# Designing a minibinder against a plant pentatricopeptide repeat protein

Target sequence: MEFGGLKPNDITFLSLLCGCSHTGLTDEGLECFNEMISRHNIVPRAEHFSCMVDLYARRGQLEEAYNMICRMNIKPNASLWGAILGACSIYGNMPLGKTAAMHIFGMDPENLVNYVVLASIYTAAGAWNNAWKVRNLLKERKLKKATASSLLQSTEIKFELLQAN

Starting binder, 85 residues: NEELKFLMEQMSFASKLQQFLINFLFNGSGSMSSEEKRKVILALFEVTDVEDSIFEKMKKLVKKKNDDDDDDDEDSIEELFRRFR

The target is a pentatricopeptide repeat protein from a flowering plant, and the site is mostly helical. The binder's first helix lies against target Gly86, Ser89, Ile90, Val116, Val117 and Ser120. Its second covers target Leu112, Val113, Val116 and Trp132 and forms salt bridges with Arg135 and Lys142, while its third meets target Trp128, Asn129 and Trp132.

All structures and binding effects here come from computer modelling, not measurement. Each candidate mutates the best binder so far, called the parent.

## 1. Phe26Asp and Ile77Phe

Together, these mutations are predicted to weaken binding severely. In the parent, Phe26 in helix 1 rests against target Gly86, while Ile77 in helix 3 has no stable contact. The candidate cannot be placed reliably. Burying a charge where the ring sat is a plausible cause, though the pairing prevents a firm attribution.

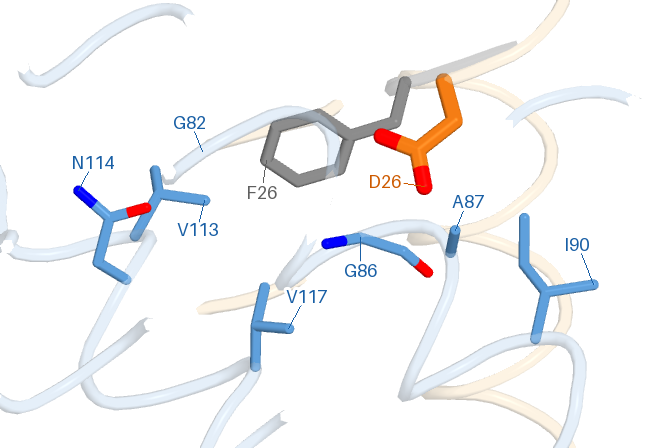
Phe26Asp near target Gly86, Ile90 and Val117, with the old side chain gray, the new one orange and target residues blue. Only one of the repeated predictions is pictured each time, with dashes for its possible hydrogen bonds; the discussion ignores those that don't recur across predictions.

## 2. Ser76Asp

Ser76Asp is predicted to be tolerated, with no real gain. Neither side chain at this helix 3 position engages the target, which probably explains why the charge matters little. Binder Asn23 loses its contact with target Ile90, and the parent stays.

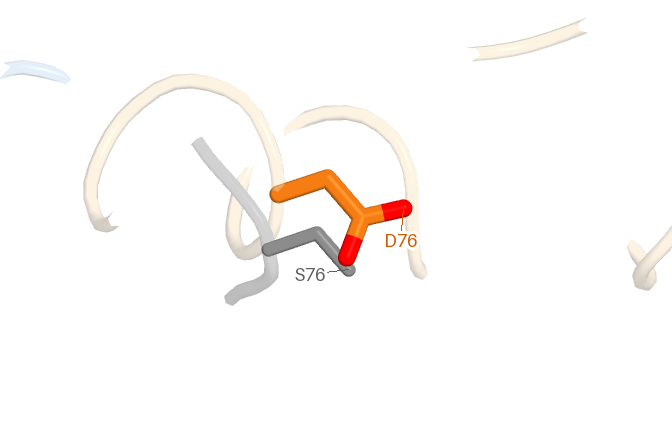
Ser76Asp, with no target residue close enough to draw.

## 3. Asn27Met

Asn27Met is predicted to strengthen binding. Asn27 in helix 1 only grazes target Ile90, whereas methionine settles against both Ile90 and Arg58. A longer, flexible, nonpolar side chain likely suits isoleucine and the hydrocarbon stem of arginine. Although binder Glu78 loses its hydrogen bond to target Asn129, this becomes the parent.

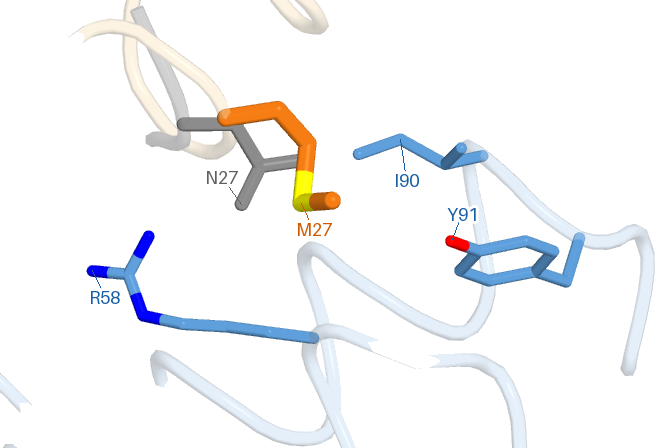
Asn27Met beside target Arg58, Ile90 and Tyr91.

## 4. Gln19Ile

A large drop in binding is predicted for Gln19Ile. Gln19 in helix 1 hydrogen-bonds to target Ser89, which an isoleucine side chain cannot do. The candidate has no dependable bound structure, so the lost bond and the awkward fit of a branched residue remain only possible explanations.

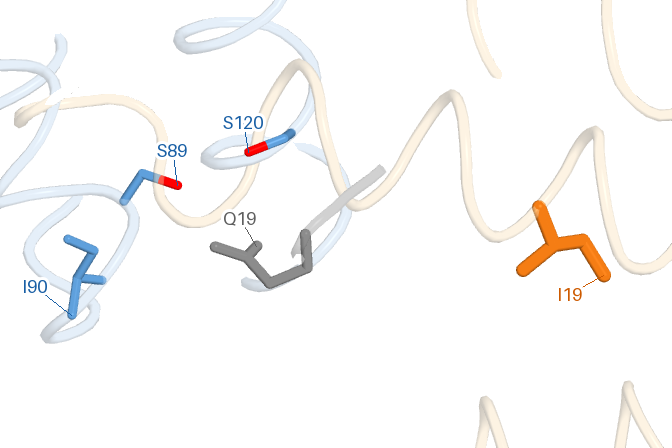
Gln19Ile overlaid on the parent's pose, near target Ser89, Ile90 and Ser120.

## 5. Leu44Glu

Leu44Glu is predicted to be highly damaging. Leu44 in helix 2 leans on target Val116, and with glutamate the binder finds no convincing position. Valine offers a carboxylate nothing in return for the water it must shed, which probably accounts for the loss.

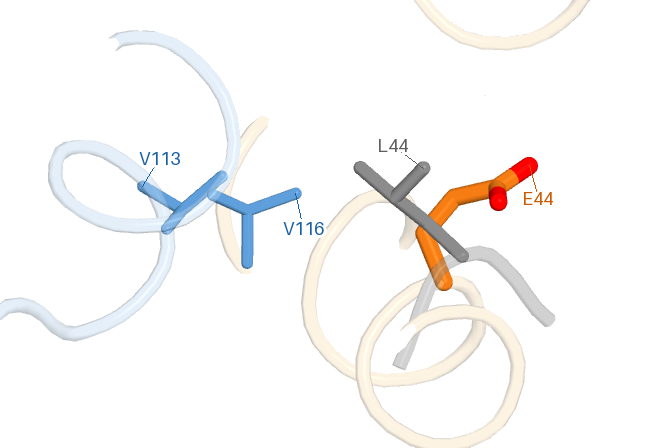
Leu44Glu beside target Val113 and Val116.

## 6. Phe26Leu

This mutation is predicted to diminish binding. The parent's Phe26 touches target Gly86, Val113 and Val117. Leucine keeps the backbone hydrogen bond to target Arg58 but meets Ala87 and Ile90 instead, as the binder moves and its Met27 leaves Ile90. Hydrophobicity alone seems insufficient: a broad ring may better cover the surface left open by glycine.

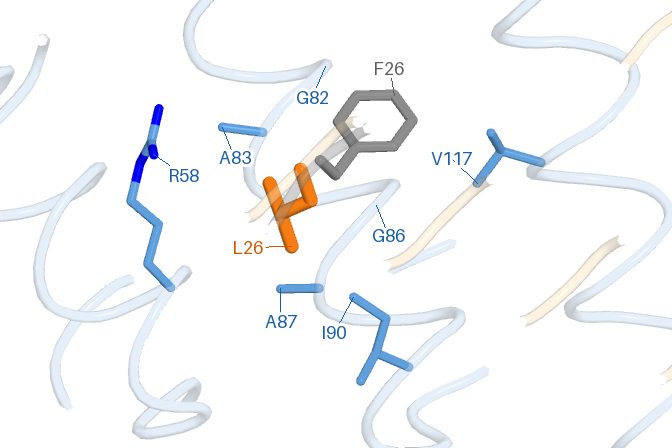
Phe26Leu among target Arg58, Gly86, Ala87, Ile90 and Val117.

## 7. Asn23Tyr

With Asn23Tyr, binding is predicted to weaken sharply. The compact Asn23 in helix 1 sits against target Ile90, and the tyrosine version yields no trustworthy complex. There may simply be no room for a large ring here.

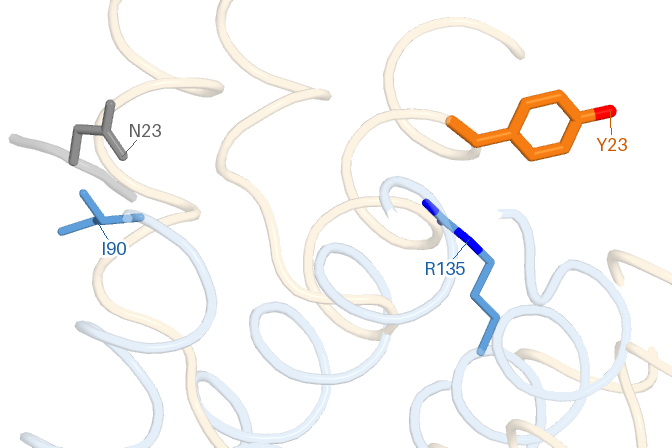
Asn23Tyr overlaid on the parent's pose, with target Ile90 and Arg135.

## 8. Gln18Thr and Leu25Val

Combining these helix 1 mutations is predicted to weaken binding. Gln18 lies against target Val116, which threonine only skims, and valine gives up Leu25's faint contact with target Val113. The binder also repositions. Both replacements are shorter and beta-branched, so lost reach or a less stable helix could be responsible, and neither can be singled out.

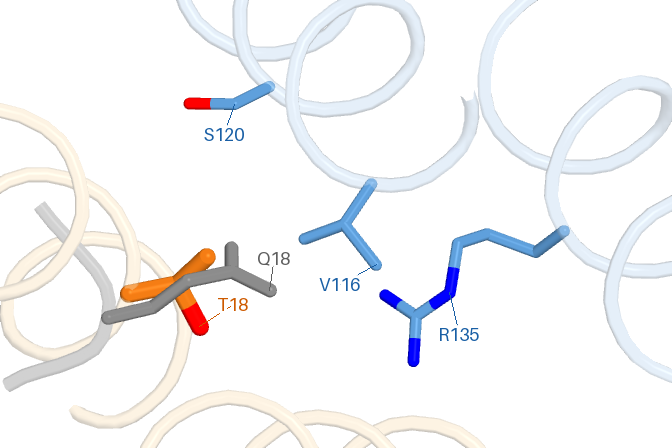
Gln18Thr near target Val116, Ser120 and Arg135.

## 9. Phe26Ile and Glu51Arg

This pair is predicted to diminish binding drastically. It removes the Phe26 ring from target Gly86, Val113 and Val117, and replaces helix 2's Glu51, which forms a salt bridge with target Arg135, with a like charge. No reliable complex emerges. Poorer packing, repulsion or both could explain that.

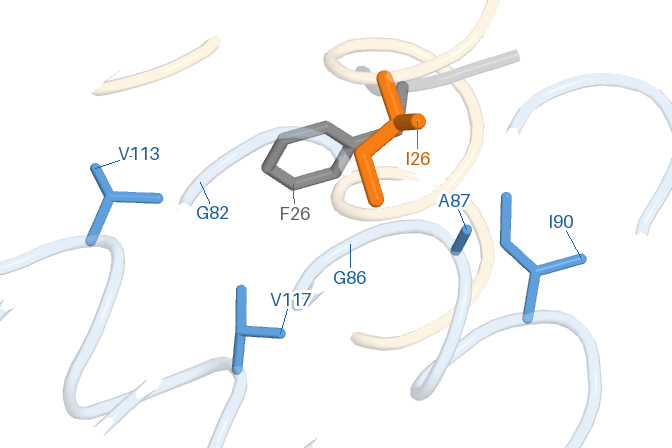
Phe26Ile near target Gly86, Val113 and Val117.

## 10. Gln18Lys and Glu51Lys

The prediction for these two lysines is severely weakened binding. In the parent, Gln18 contacts target Val116 and Glu51 pairs with target Arg135, but the candidate's placement is too uncertain to read contacts from. Both candidates with a positive residue at 51 fare badly, consistent with repulsion from Arg135, though each carries another mutation.

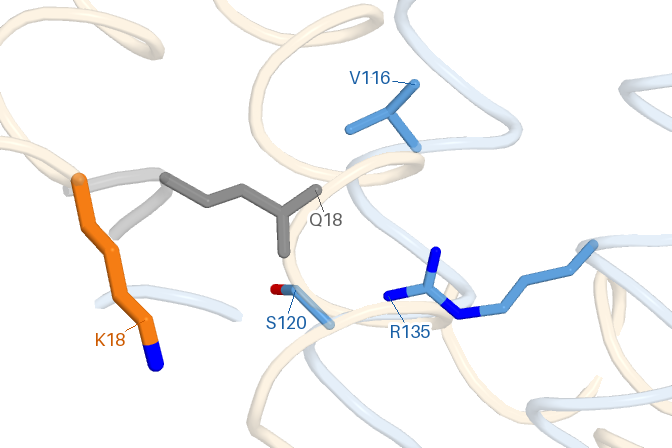
Gln18Lys overlaid on the parent's pose, near target Val116, Ser120 and Arg135.

## 11. Glu56Lys and Glu78Asp

These mutations together are predicted to boost binding. The local contacts don't explain it: position 56 in helix 2 trades a salt bridge with target Lys139 for a nearby like charge, and position 78 in helix 3 has no consistent contact before or after.

The binder does settle differently. Its Phe26 gains packing with target Arg58 and Ala83, and its Gln18 moves from target Val116 to Ser120. The links from binder Gln19 to target Ser89 and from binder Asp49 to target Lys142 disappear. The new seating may be the benefit, but neither mutation can take the credit alone. Both carry forward.

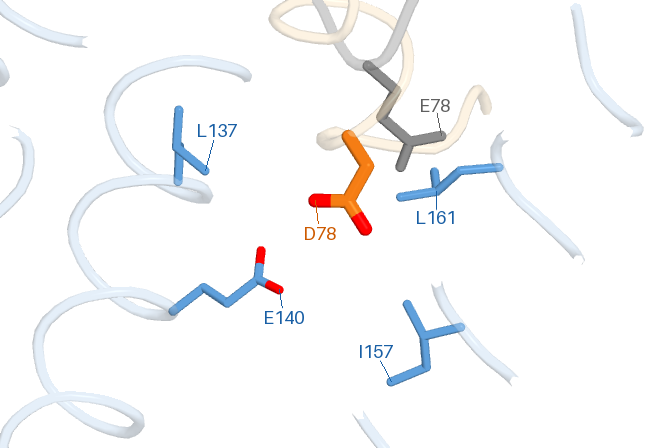
Glu78Asp with the old binder overlaid on the new pose, near target Leu137, Glu140, Ile157 and Leu161.

## 12. Phe26Gln and Ile77Ala

Weaker binding is predicted for this combination. Phe26 now nestles among target Arg58, Ala83, Gly86, Ala87 and Ile90. Glutamine hydrogen-bonds to the Ala83 backbone but keeps packing only with Gly86 and Ile90. Meanwhile Ile77, which in this parent touches target Lys133 and Leu137, becomes an alanine that just brushes target Asn129. The new bond apparently cannot repay the combined loss of nonpolar contact.

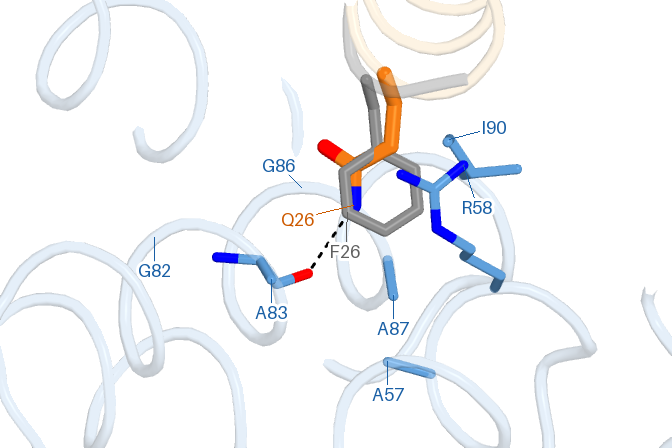
Phe26Gln among target Arg58, Ala83, Gly86, Ala87 and Ile90.

## 13. Leu44Met

Leu44Met is predicted to be advantageous and gives the next parent. Both side chains contact target Val116, while the binder adjusts its position and its Gln18 leaves target Ser120. No new partner at 44 explains the gain. Unlike glutamate, methionine keeps the spot nonpolar, and its flexibility may allow a closer fit than leucine.

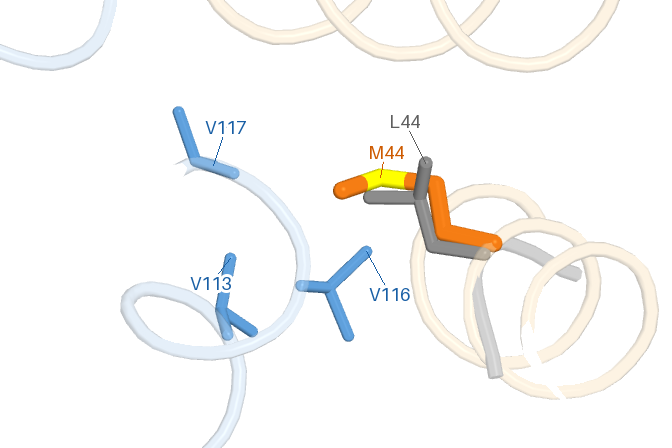
Leu44Met beside target Val113, Val116 and Val117.

## 14. Gly30Asp

Binding is predicted to stay about the same with Gly30Asp, so the parent is kept. Gly30 in helix 1 has no regular partner, and aspartate only just reaches target His22 and Arg58, without a salt bridge. The binder shifts, and its Phe26 loses the backbone hydrogen bond to target Arg58, perhaps cancelling any small gain.

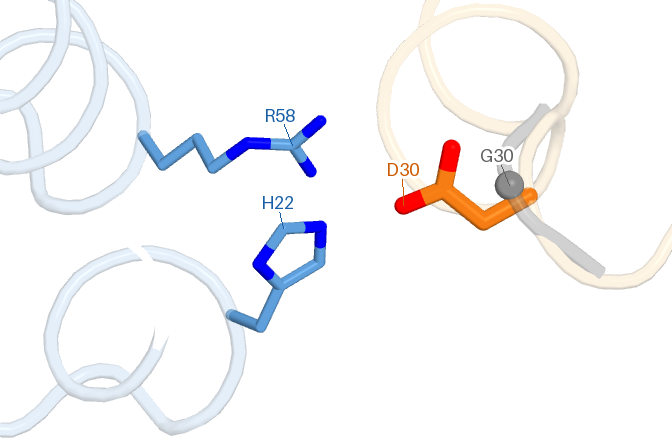
Gly30Asp near target His22 and Arg58.

## 15. Val50Ile

Val50Ile is predicted to be tolerated but no improvement, and is not retained. Neither residue at this helix 2 position holds a contact with the target, so the extra carbon presumably adds nothing to the interface.

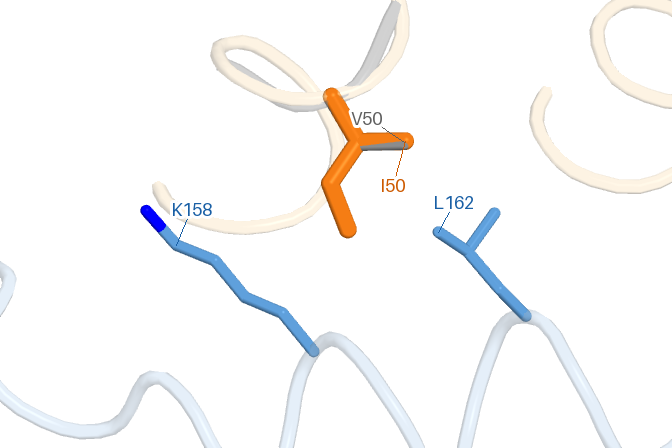
Val50Ile with the old binder overlaid on the new pose, near target Lys158 and Leu162.

## 16. Phe55Tyr

Little change in binding is predicted for Phe55Tyr, leaving the parent in place. Either ring in helix 2 lies against target Trp128, Asn129 and Trp132, and tyrosine adds a hydrogen bond to Asn129. That bond may merely replace one the hydroxyl would make with water.

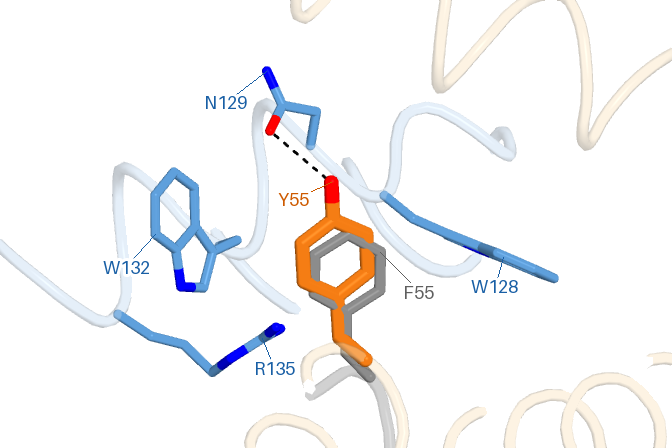
Phe55Tyr beside target Trp128, Asn129, Trp132 and Arg135.

## 17. Phe81Tyr

Phe81Tyr is predicted to leave binding essentially unchanged and is not carried forward. Phe81 in helix 3 rests on target Trp128. Tyrosine preserves that contact as the binder shifts, also touching target Gly126 and hydrogen-bonding to the Ala124 backbone. Again, the ring probably matters more than the hydroxyl.

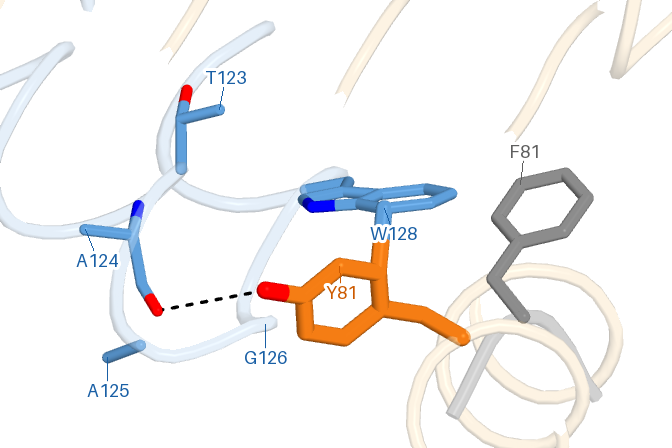
Phe81Tyr near target Ala124, Gly126 and Trp128.

## The best design and what the target wants

The best design is candidate 13, which carries Asn27Met, Leu44Met, Glu56Lys and Glu78Asp. It is predicted to bind far more strongly than the starting binder, and its interface is modelled with confidence.

Final sequence: NEELKFLMEQMSFASKLQQFLINFLFMGSGSMSSEEKRKVILAMFEVTDVEDSIFKKMKKLVKKKNDDDDDDDEDSIDELFRRFR

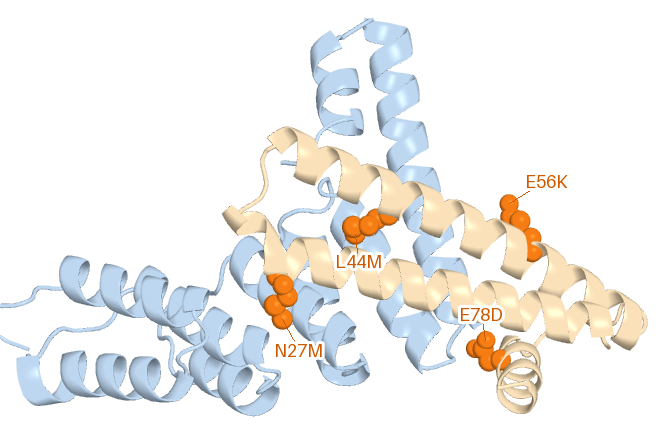
The final complex, with the target pale blue, the binder pale orange and side chains that differ from the start as orange spheres.

The predictions favor nonpolar coverage of three patches. Around target Arg58, Gly86 and Ile90, they prefer phenylalanine at binder position 26, methionine at 27 and asparagine over a bulky ring at 23. Target Leu112, Val113 and Val116 are covered by binder Ile41, Met44 and Phe45, with methionine preferred at 44. Around target Trp128, phenylalanine or tyrosine serves at binder positions 55 and 81, supported by Met8, Met11 and Met58.

Polar contacts complete the final model: binder Asp52 forms salt bridges with target Arg135 and Lys139, and binder Asp78 hydrogen-bonds to the target backbone at Trp128 and Asn129. Lys56 and Asp78 are supported only as a pair.

The predictions argue against an acid at binder position 44, isoleucine at 19 and giving up the ring at 26. Less certainly, they disfavor a positive charge at 51 or shortening 18 and 25 together. Extra hydroxyls on the rings at 55 and 81, and changes at positions away from the target such as 50 and 76, bring no predicted gain.